Designing a minibinder for phosphoheptose isomerase

The target is a bacterial phosphoheptose isomerase: MIEYCFKEHLKVIDETLKSLSEKIERSADMIAKSLAHDGTIFWCGNGGSAADSQHIAAEFVGRFKKDRKPLRSIALTTDTSVISCISNDYSYEEIFSRQLEALGRNNDILVVISTSGKSKNIVEAILSAKKMGIKTIGLLGKDGGECKSLLDLPLIIPSTVTARIQETHILIEHLLCEIVEEKLGLNK

The starting binder is: SLAALEAVDAGAGSMSKDEIHSKLVALLSEAIKEEDIELILKTFSVYEKHLPNFPLQDKMYNRVMAAYHAIRAKREANGEDSDDN

Modelled complex:
């Protein structure tokens, strides 16, 4: 089991490098441009991808490598009062979209994290972003699901295994933060 | 059809906003009839690309949302999943 998982991980990482390097760079460009114009980067996902969302938001607000100014970044996955309120009074499908509607502005970015690309609350968040003119990036996997057709920039990890996809999502998230810091001249 | 949608996307610069809207509404109706979620969502993406803030945007958005949720509910009730196997 151990050796197989490591070999599978290495294969997915290698394929990701070959197929997604240009899209990773473009994603970092979009994020850097938004932040340079006082935009906010919103992150959302379910389960492990909800944890990923708050992990990466913290890297932007705090820092990734060197001391620098905080960057505008927020995970829509952390306020249990908001999530329970929306779930009770509206629906679980609206937990991200309703927060985006309240907080988002035209020059912001929505980054969704979904290994299947099929979570209804993720699709609904993307639909709301599109209507608001908010640019969208997706960290996906498998066949990209329903999200791939909506996103401005879909990054589909070439794996059907959730664990391998999520490992690769974290790698890309760290890369995005590091590249954005460089593009903004913050990692001197 | 996907080909028809791509033709509207490519040719949008030579059409009026009303022409784009009419063609995309027709394509959406076909996609809903075929229960093709991917085409429904892609039609909306093309709509937002070429018709930002168009007066009928809310109606188009509501139709896409309703169709998406109705088709998803139908598939889930039938035990269908989106596994690639």
């Amino acid at each position: 089991m151990i050796e197989y998982c490591f070999k599978e991980h290495l294969k997915v990482i290698d394929e990701t490098l070959k197929s997604l390097s240009e899209k990773i760079e473009r994603s970092a460009d979009m994020i850097a441009k938004s932040l340079a114009h006082d935009g906010t980067i919103f992150w959302c996902g379910n389960g492990g991808s909800a944890a990923d969302s708050q992990h990466i938001a913290a890297e932007f607000v705090g820092r990734f490598k060197k001391d620098r100014k905080p960057l505008r970044s927020i995970a829509l996955t952390t306020d249990t009062s908001v999530i329970s309120c929306i779930s009770n009074d509206y629906s679980y499908e609206e937990i991200f979209s309703r927060q985006l509607e309240a907080l988002g502005r035209n020059n912001d970015i929505l980054v969704v994290i979904s290994t299947s690309g099929k979570s209804k609350n993720i699709v609904e968040a993307i639909l709301s972003a599109k209507k608001m003119g908010i640019k969208t990036i997706g960290l996906l996997g498998k066949d990209g699901g329903e999200c791939k057709s909506l996103l401005d920039l879909p990054l589909i990890i070439p794996s059907t295994v959730t664990a391998r996809i999520q490992e690769t999502h974290i790698l890309i998230e760290h890369l995005l933060c590091e590249i954005v810091e460089e593009k903004l001249g913050l990692n001197k | 059809s996907l080909a028809a949608l791509e033709a509207v996307d490519a040719g949008a610069g030579s059409m009026s906003k009303d022409e784009i809207h009419s063609k995309l509404v027709a394509l959406l109706s076909e996609a809903i009839k075929e229960e093709d979620i991917e085409l429904i969502l892609k039609t909306f993406s093309v709509y937002e690309k070429h018709l930002p803030n168009f007066p009928l945007q809310d109606k188009m958005y509501n139709r896409v949302m309703a169709a998406y949720h109705a088709i998803r509910a139908k598939r889930e009730a039938n035990g269908e999943d989106s596994d690639d196997n």

Every structure and outcome here reflects a computed view of the interface, not a laboratory measurement.

Is predicted binding better after the binder edits Asp58Tyr/Asp84Asn, or not? It is far worse. Asp58 formed a salt bridge with target Lys131, which tyrosine cannot do, while loop residue Asp84 only grazed target Lys142. The variant cannot be placed reliably, so its contacts are unknown.

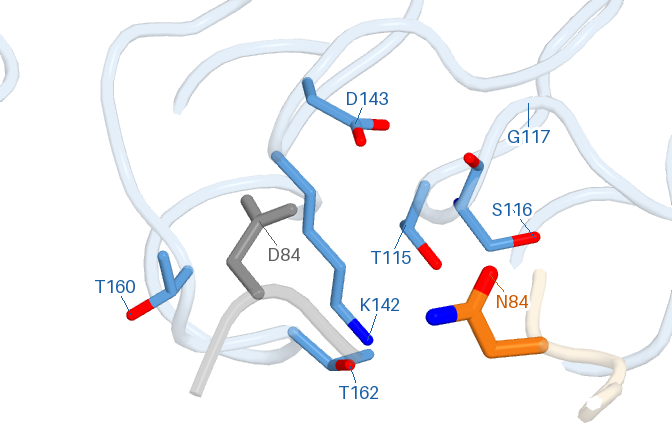
Asp84Asn is overlaid on the earlier pose, with the old side chain gray, the new one orange and target residues, including Ser116 and Lys142, blue. Throughout, dashed lines are the polar contacts of just the one model drawn; the description keeps to bonds found in a majority of the models.

Does Phe44Gln/Glu48Asp/Arg72Pro improve predicted binding? No, it makes it much worse, leaving no dependable pose. Phe44 rested on target Leu127, Glu48 lay against target Lys130, and Arg72 paired with target Glu146. Proline removes that positive charge and may distort the binder's fourth helix, though any of the edits could contribute.

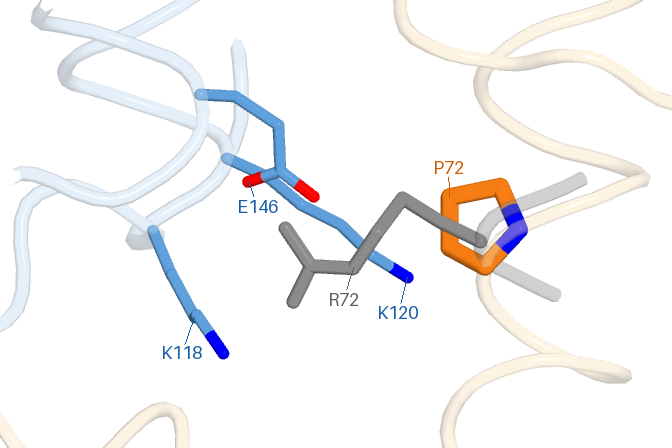
Arg72Pro is shown with target Lys118, Lys120 and Glu146.

Does the Ile37Asn/Arg72Glu/Asp84Arg variant retain less predicted affinity than the current lead? Yes, far less, and its position is again uncertain. Binder Ile37 and Arg72 both met target Glu146, so losing a nonpolar contact and bringing an acid toward that glutamate is a plausible cause.

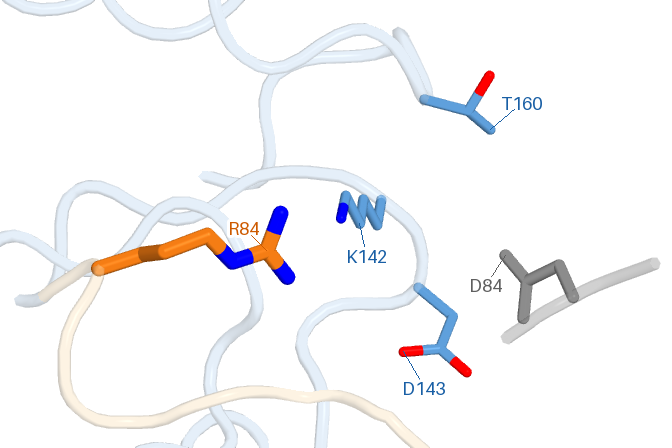
Asp84Arg is overlaid on the earlier pose beside target Lys142, Asp143 and Thr160.

Is the interaction likely to be reinforced by Glu38Asp/Met65Lys? Yes, it is predicted to be greatly reinforced, and this variant becomes the current lead. Met65, on the fourth helix, lay against target Glu124 and Leu127; lysine instead forms salt bridges with target Glu94 and Glu124, apparently suiting this acidic patch. On the third helix, Asp38 turns a glancing contact with target Ser149 into a hydrogen bond, and Ser45 gains one to target Lys130. Neither edit can be credited alone.

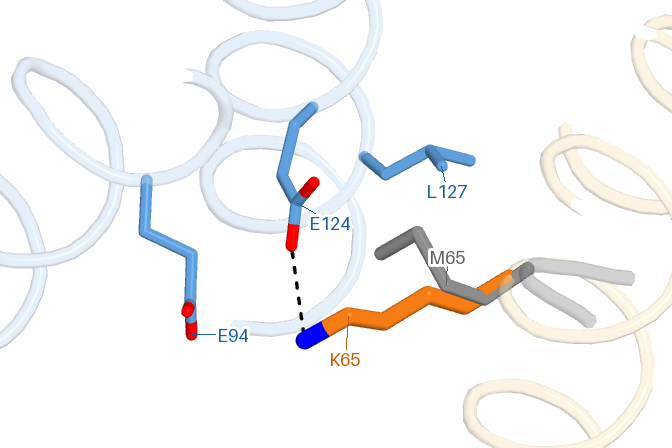
Met65Lys is shown with target Glu94, Glu124 and Leu127.

Does Lys42Asn/Asp58Ala/Ser82Asp enhance binding? No, it reduces predicted binding. Asn42 and Asp82 sit more snugly against target Ser149 and Lys118, respectively, but Ala58 gives up the salt bridge to target Lys131. Binder Asp38 and Ser45 also lose their hydrogen bonds, and these losses may outweigh the closer fit.

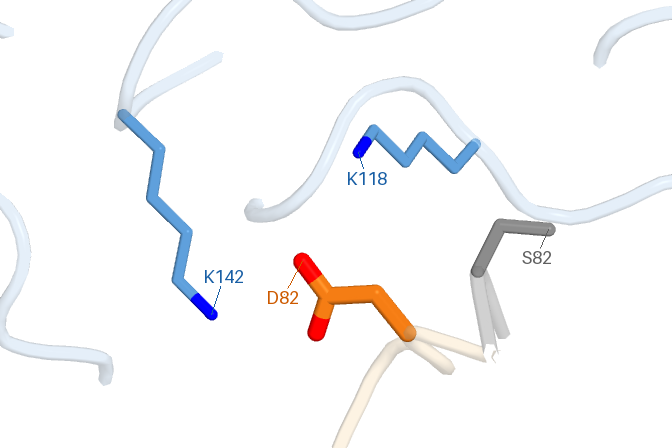
Ser82Asp is shown with target Lys118 and Lys142.

What would you expect from Asp38Glu/Tyr61Gln? Expect much weaker binding. Tyr61 lay across target Leu127 and Lys131 and hydrogen-bonded to Ser128. Glutamine bonds to the target's Lys131 and Leu127 backbone, but probably cannot replace the ring's nonpolar surface. Returning to Glu38 also costs the hydrogen bond to target Ser149.

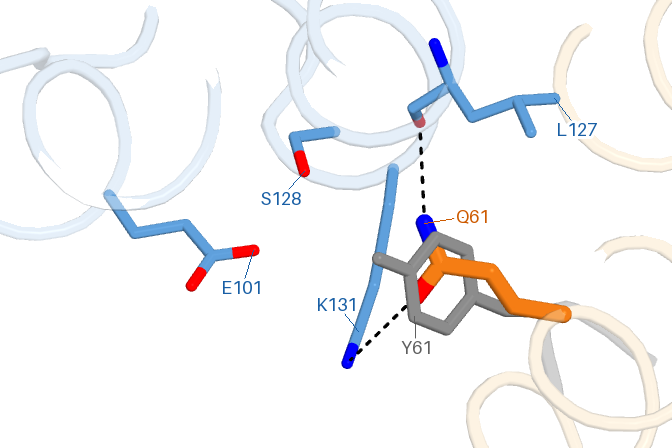
Tyr61Gln is shown with target Leu127, Ser128 and Lys131.

Is predicted binding better after Glu48Asp/Asp58Asn/Tyr68Trp, or not? It is far worse. Trp68 keeps much of the tyrosine's role, including a hydrogen bond to target Glu146. Asp48 gains a salt bridge to target Lys130 but approaches the like-charged Asp152, and Asn58 loses the bridge to target Lys131. Hydrogen bonds from binder Asp38, Ser45 and Gln57 vanish too, suggesting a wider disturbance.

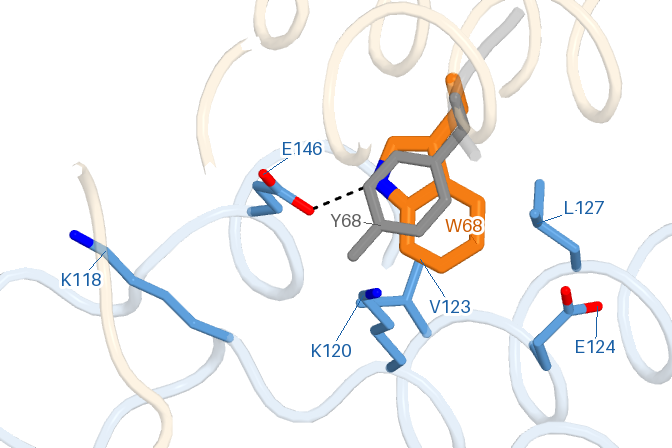
Tyr68Trp is shown with target Lys120, Val123, Glu124 and Glu146.

Does Leu41His/Lys42Met/Glu48Asp improve modelled binding? No, it makes it much worse. Leu41 nestled against target Val123, Glu146 and Leu150; the more polar histidine bonds to the Glu146 backbone but leaves Val123, probably a poor trade. Met42, like the lysine, only brushes target Ser149. Asp48 again pairs with target Lys130, while binder Ser45 loses its bond to that lysine.

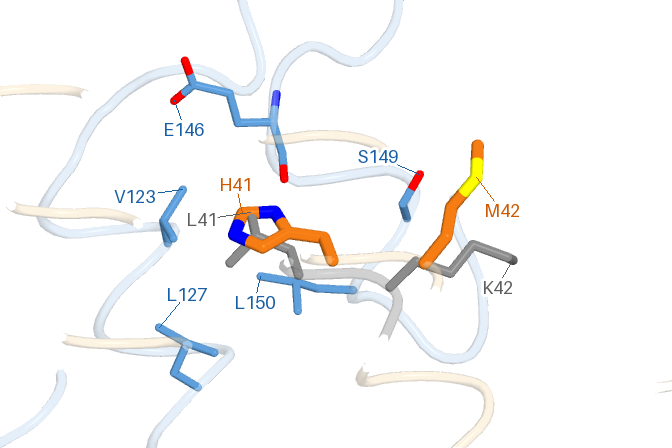
Leu41His/Lys42Met is shown with target Val123, Glu146, Ser149 and Leu150.

Does the Glu48Ser/Gln57Met/Ser82Asp variant retain less predicted affinity than the current lead? No, it holds more and takes over as the current lead. Ser48 stays against target Lys130, Met57 stays against target Lys131 without glutamine's hydrogen bond, and Asp82 forms a salt bridge with target Lys118. Binder Phe44 and Ser45 gain contacts with target Lys131 and Leu150, respectively. The trial does not separate the edits, but binder Asp58 loses its salt bridge here, so that pairing appears dispensable.

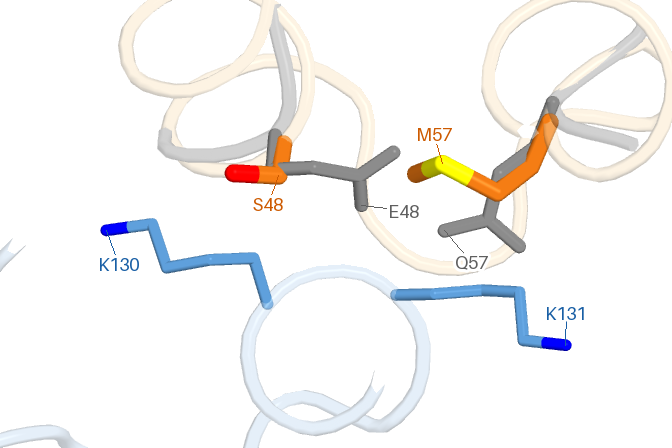
Glu48Ser/Gln57Met is shown with target Lys130 and Lys131.

Is the interaction likely to be reinforced by Ser45Glu/Ser48Asp? No, it is predicted to be severely undermined. Asp48 adds a salt bridge to target Lys130, but Glu45 loses serine's hydrogen bond to it. Both new acids sit near target Asp152, so repulsion is a likely explanation.

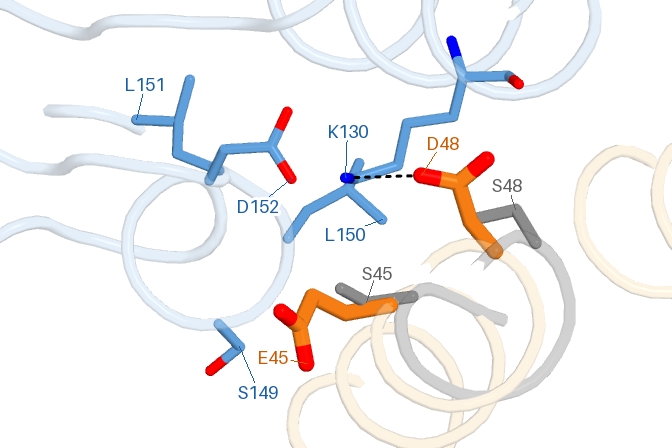
Ser45Glu/Ser48Asp is shown with target Lys130, Leu150 and Asp152.

Does Asp38Gly/Lys42Leu/Tyr68Arg enhance binding? No, predicted binding falls sharply. Arg68 pairs with target Glu146 but loses the ring's contact with target Lys120. Leu42 still meets target Ser149, whereas Gly38 drops the hydrogen bond to it and may loosen the helix. Binder Lys65 also loses its bridge to target Glu94.

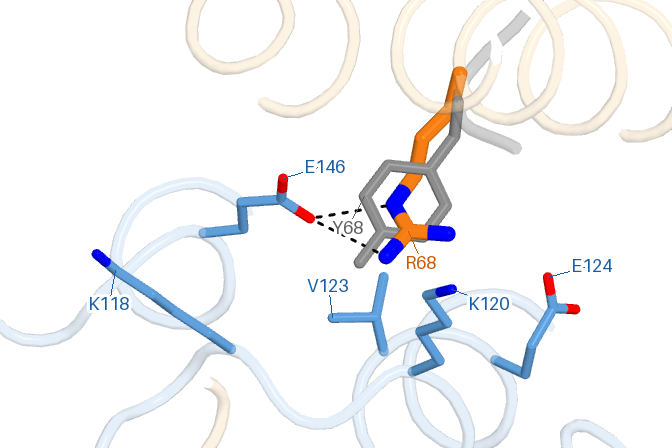
Tyr68Arg is shown with target Lys120, Val123 and Glu146.

What would you expect if Met57Arg/Asn85Ile were applied? Expect weaker binding. Arg57 stays against target Lys131 and adds a hydrogen bond to its backbone, while the binder's last residue only skims the target near Thr115 and Gln166, before and after. These contacts do not explain the decline.

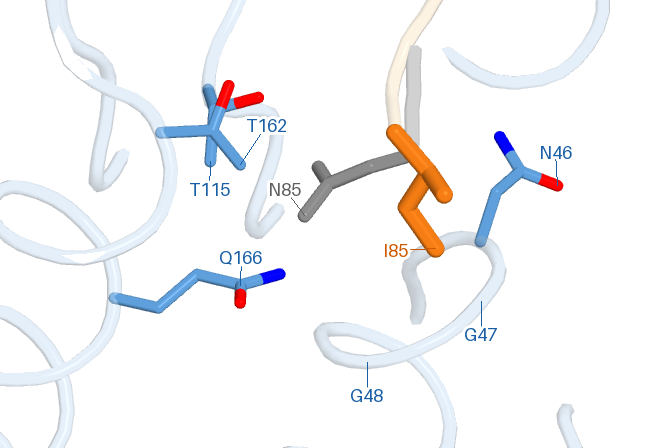
Asn85Ile is shown with target Asn46, Gly48, Thr115 and Gln166.

Is predicted binding better after Arg72Glu/Asp83Asn, or not? It is worse. Arg72 bonded to the backbone of target Lys118 and bridged to Glu146; glutamate does neither and probably repels that acid. Binder Tyr68 loses its hold on target Glu146 as well. Asn83 gives up only a faint contact with target Ser116.

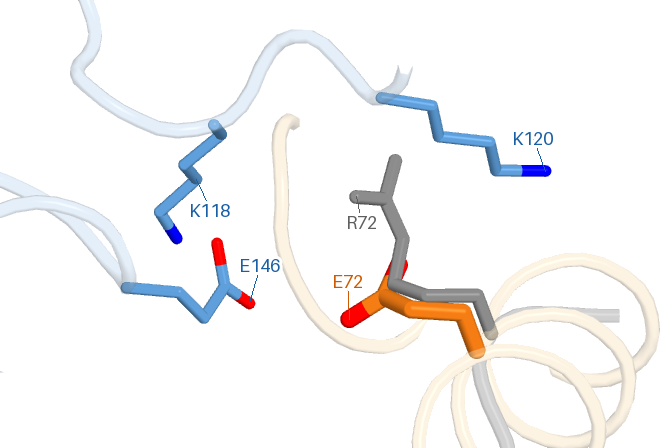
Arg72Glu is shown with target Lys118, Lys120 and Glu146.

Does Leu41Tyr/Arg72Met improve computed binding? No, it makes it far worse. The bulkier Tyr41 meets target Ser149 in place of Val123. Uncharged Met72 hardly reaches target Glu146 and loses arginine's contacts with target Lys118 and Lys120. Both helices appear to lose some grip.

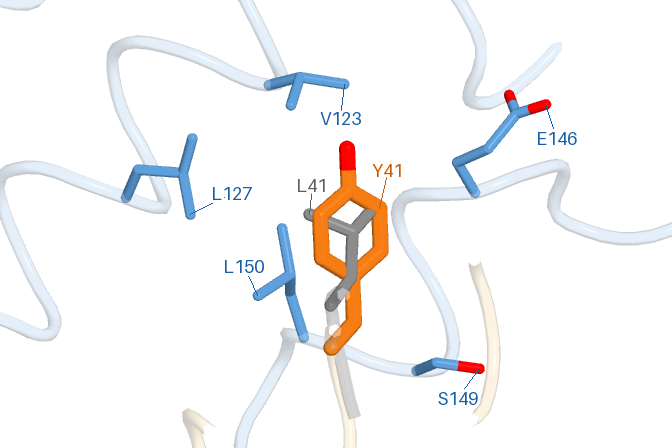
Leu41Tyr is shown with target Val123, Glu146, Ser149 and Leu150.

Does the Phe44His/Met57Tyr variant retain less predicted affinity than the current lead? Yes, it retains less. Phe44 covered target Leu127, Lys130 and Lys131, whereas the smaller, more polar histidine only grazes Leu127 and Leu150. Tyr57 keeps contact with target Lys131, and binder Asp58 regains its salt bridge, seemingly without offsetting the lost packing.

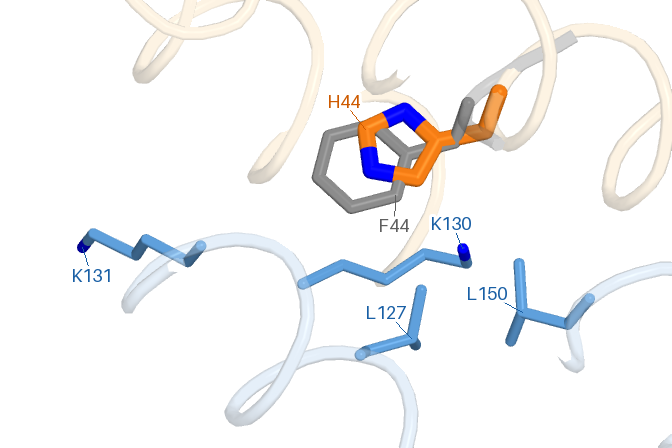
Phe44His is shown with target Leu127, Lys130, Lys131 and Leu150.

Is the interaction likely to be reinforced by Asp38Glu/Leu41Val? No, it is predicted to weaken. Glu38 preserves the hydrogen bond to target Ser149, but Val41 keeps only target Leu150, losing Val123 and Glu146. Nonpolar character without leucine's reach may not be enough.

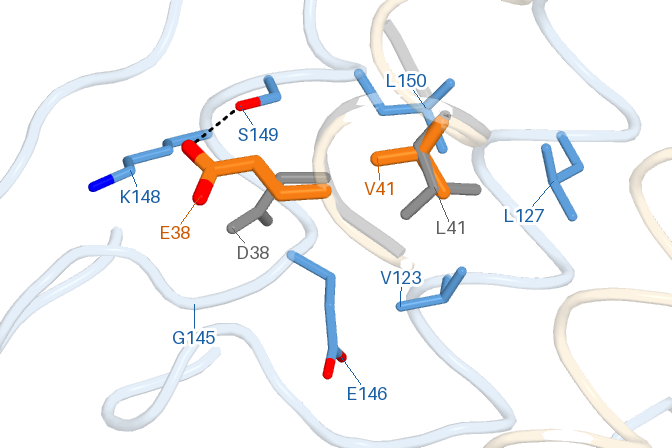
Asp38Glu/Leu41Val is shown with target Val123, Glu146, Ser149 and Leu150.

The best design overall, predicted to bind far better than the start, carries Glu38Asp/Glu48Ser/Gln57Met/Met65Lys/Ser82Asp: SLAALEAVDAGAGSMSKDEIHSKLVALLSEAIKEEDIDLILKTFSVYSKHLPNFPLMDKMYNRVKAAYHAIRAKREANGEDDDDN

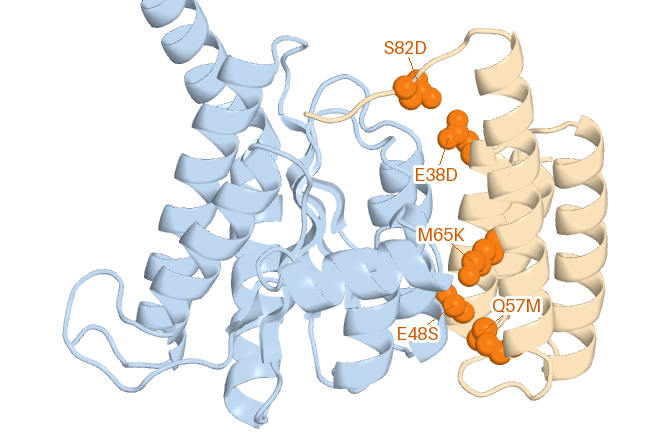
The final complex shows the target in pale blue and the binder in pale orange, with side chains that differ from the start as orange spheres.

The predictions favor a nonpolar center, with binder Leu41, Phe44, Tyr61 and Tyr68 covering target Val123, Leu127, Leu150 and nearby lysines. Around it they favor complementary charges: Lys65 for target Glu94 and Glu124, Arg72 for target Glu146, and Asp82 for target Lys118. Short polar side chains suit binder positions 38, 45 and 48, facing target Ser149 and Lys130, and methionine fits at 57.

They disfavor acids at binder positions 45 and 72, aspartate at 48, replacing the central rings with more polar side chains, and changing leucine's shape at 41. Because the edits came in groups, these preferences are inferences, but a new hydrogen bond or salt bridge repeatedly fails to make up for lost central packing or a nearby like charge.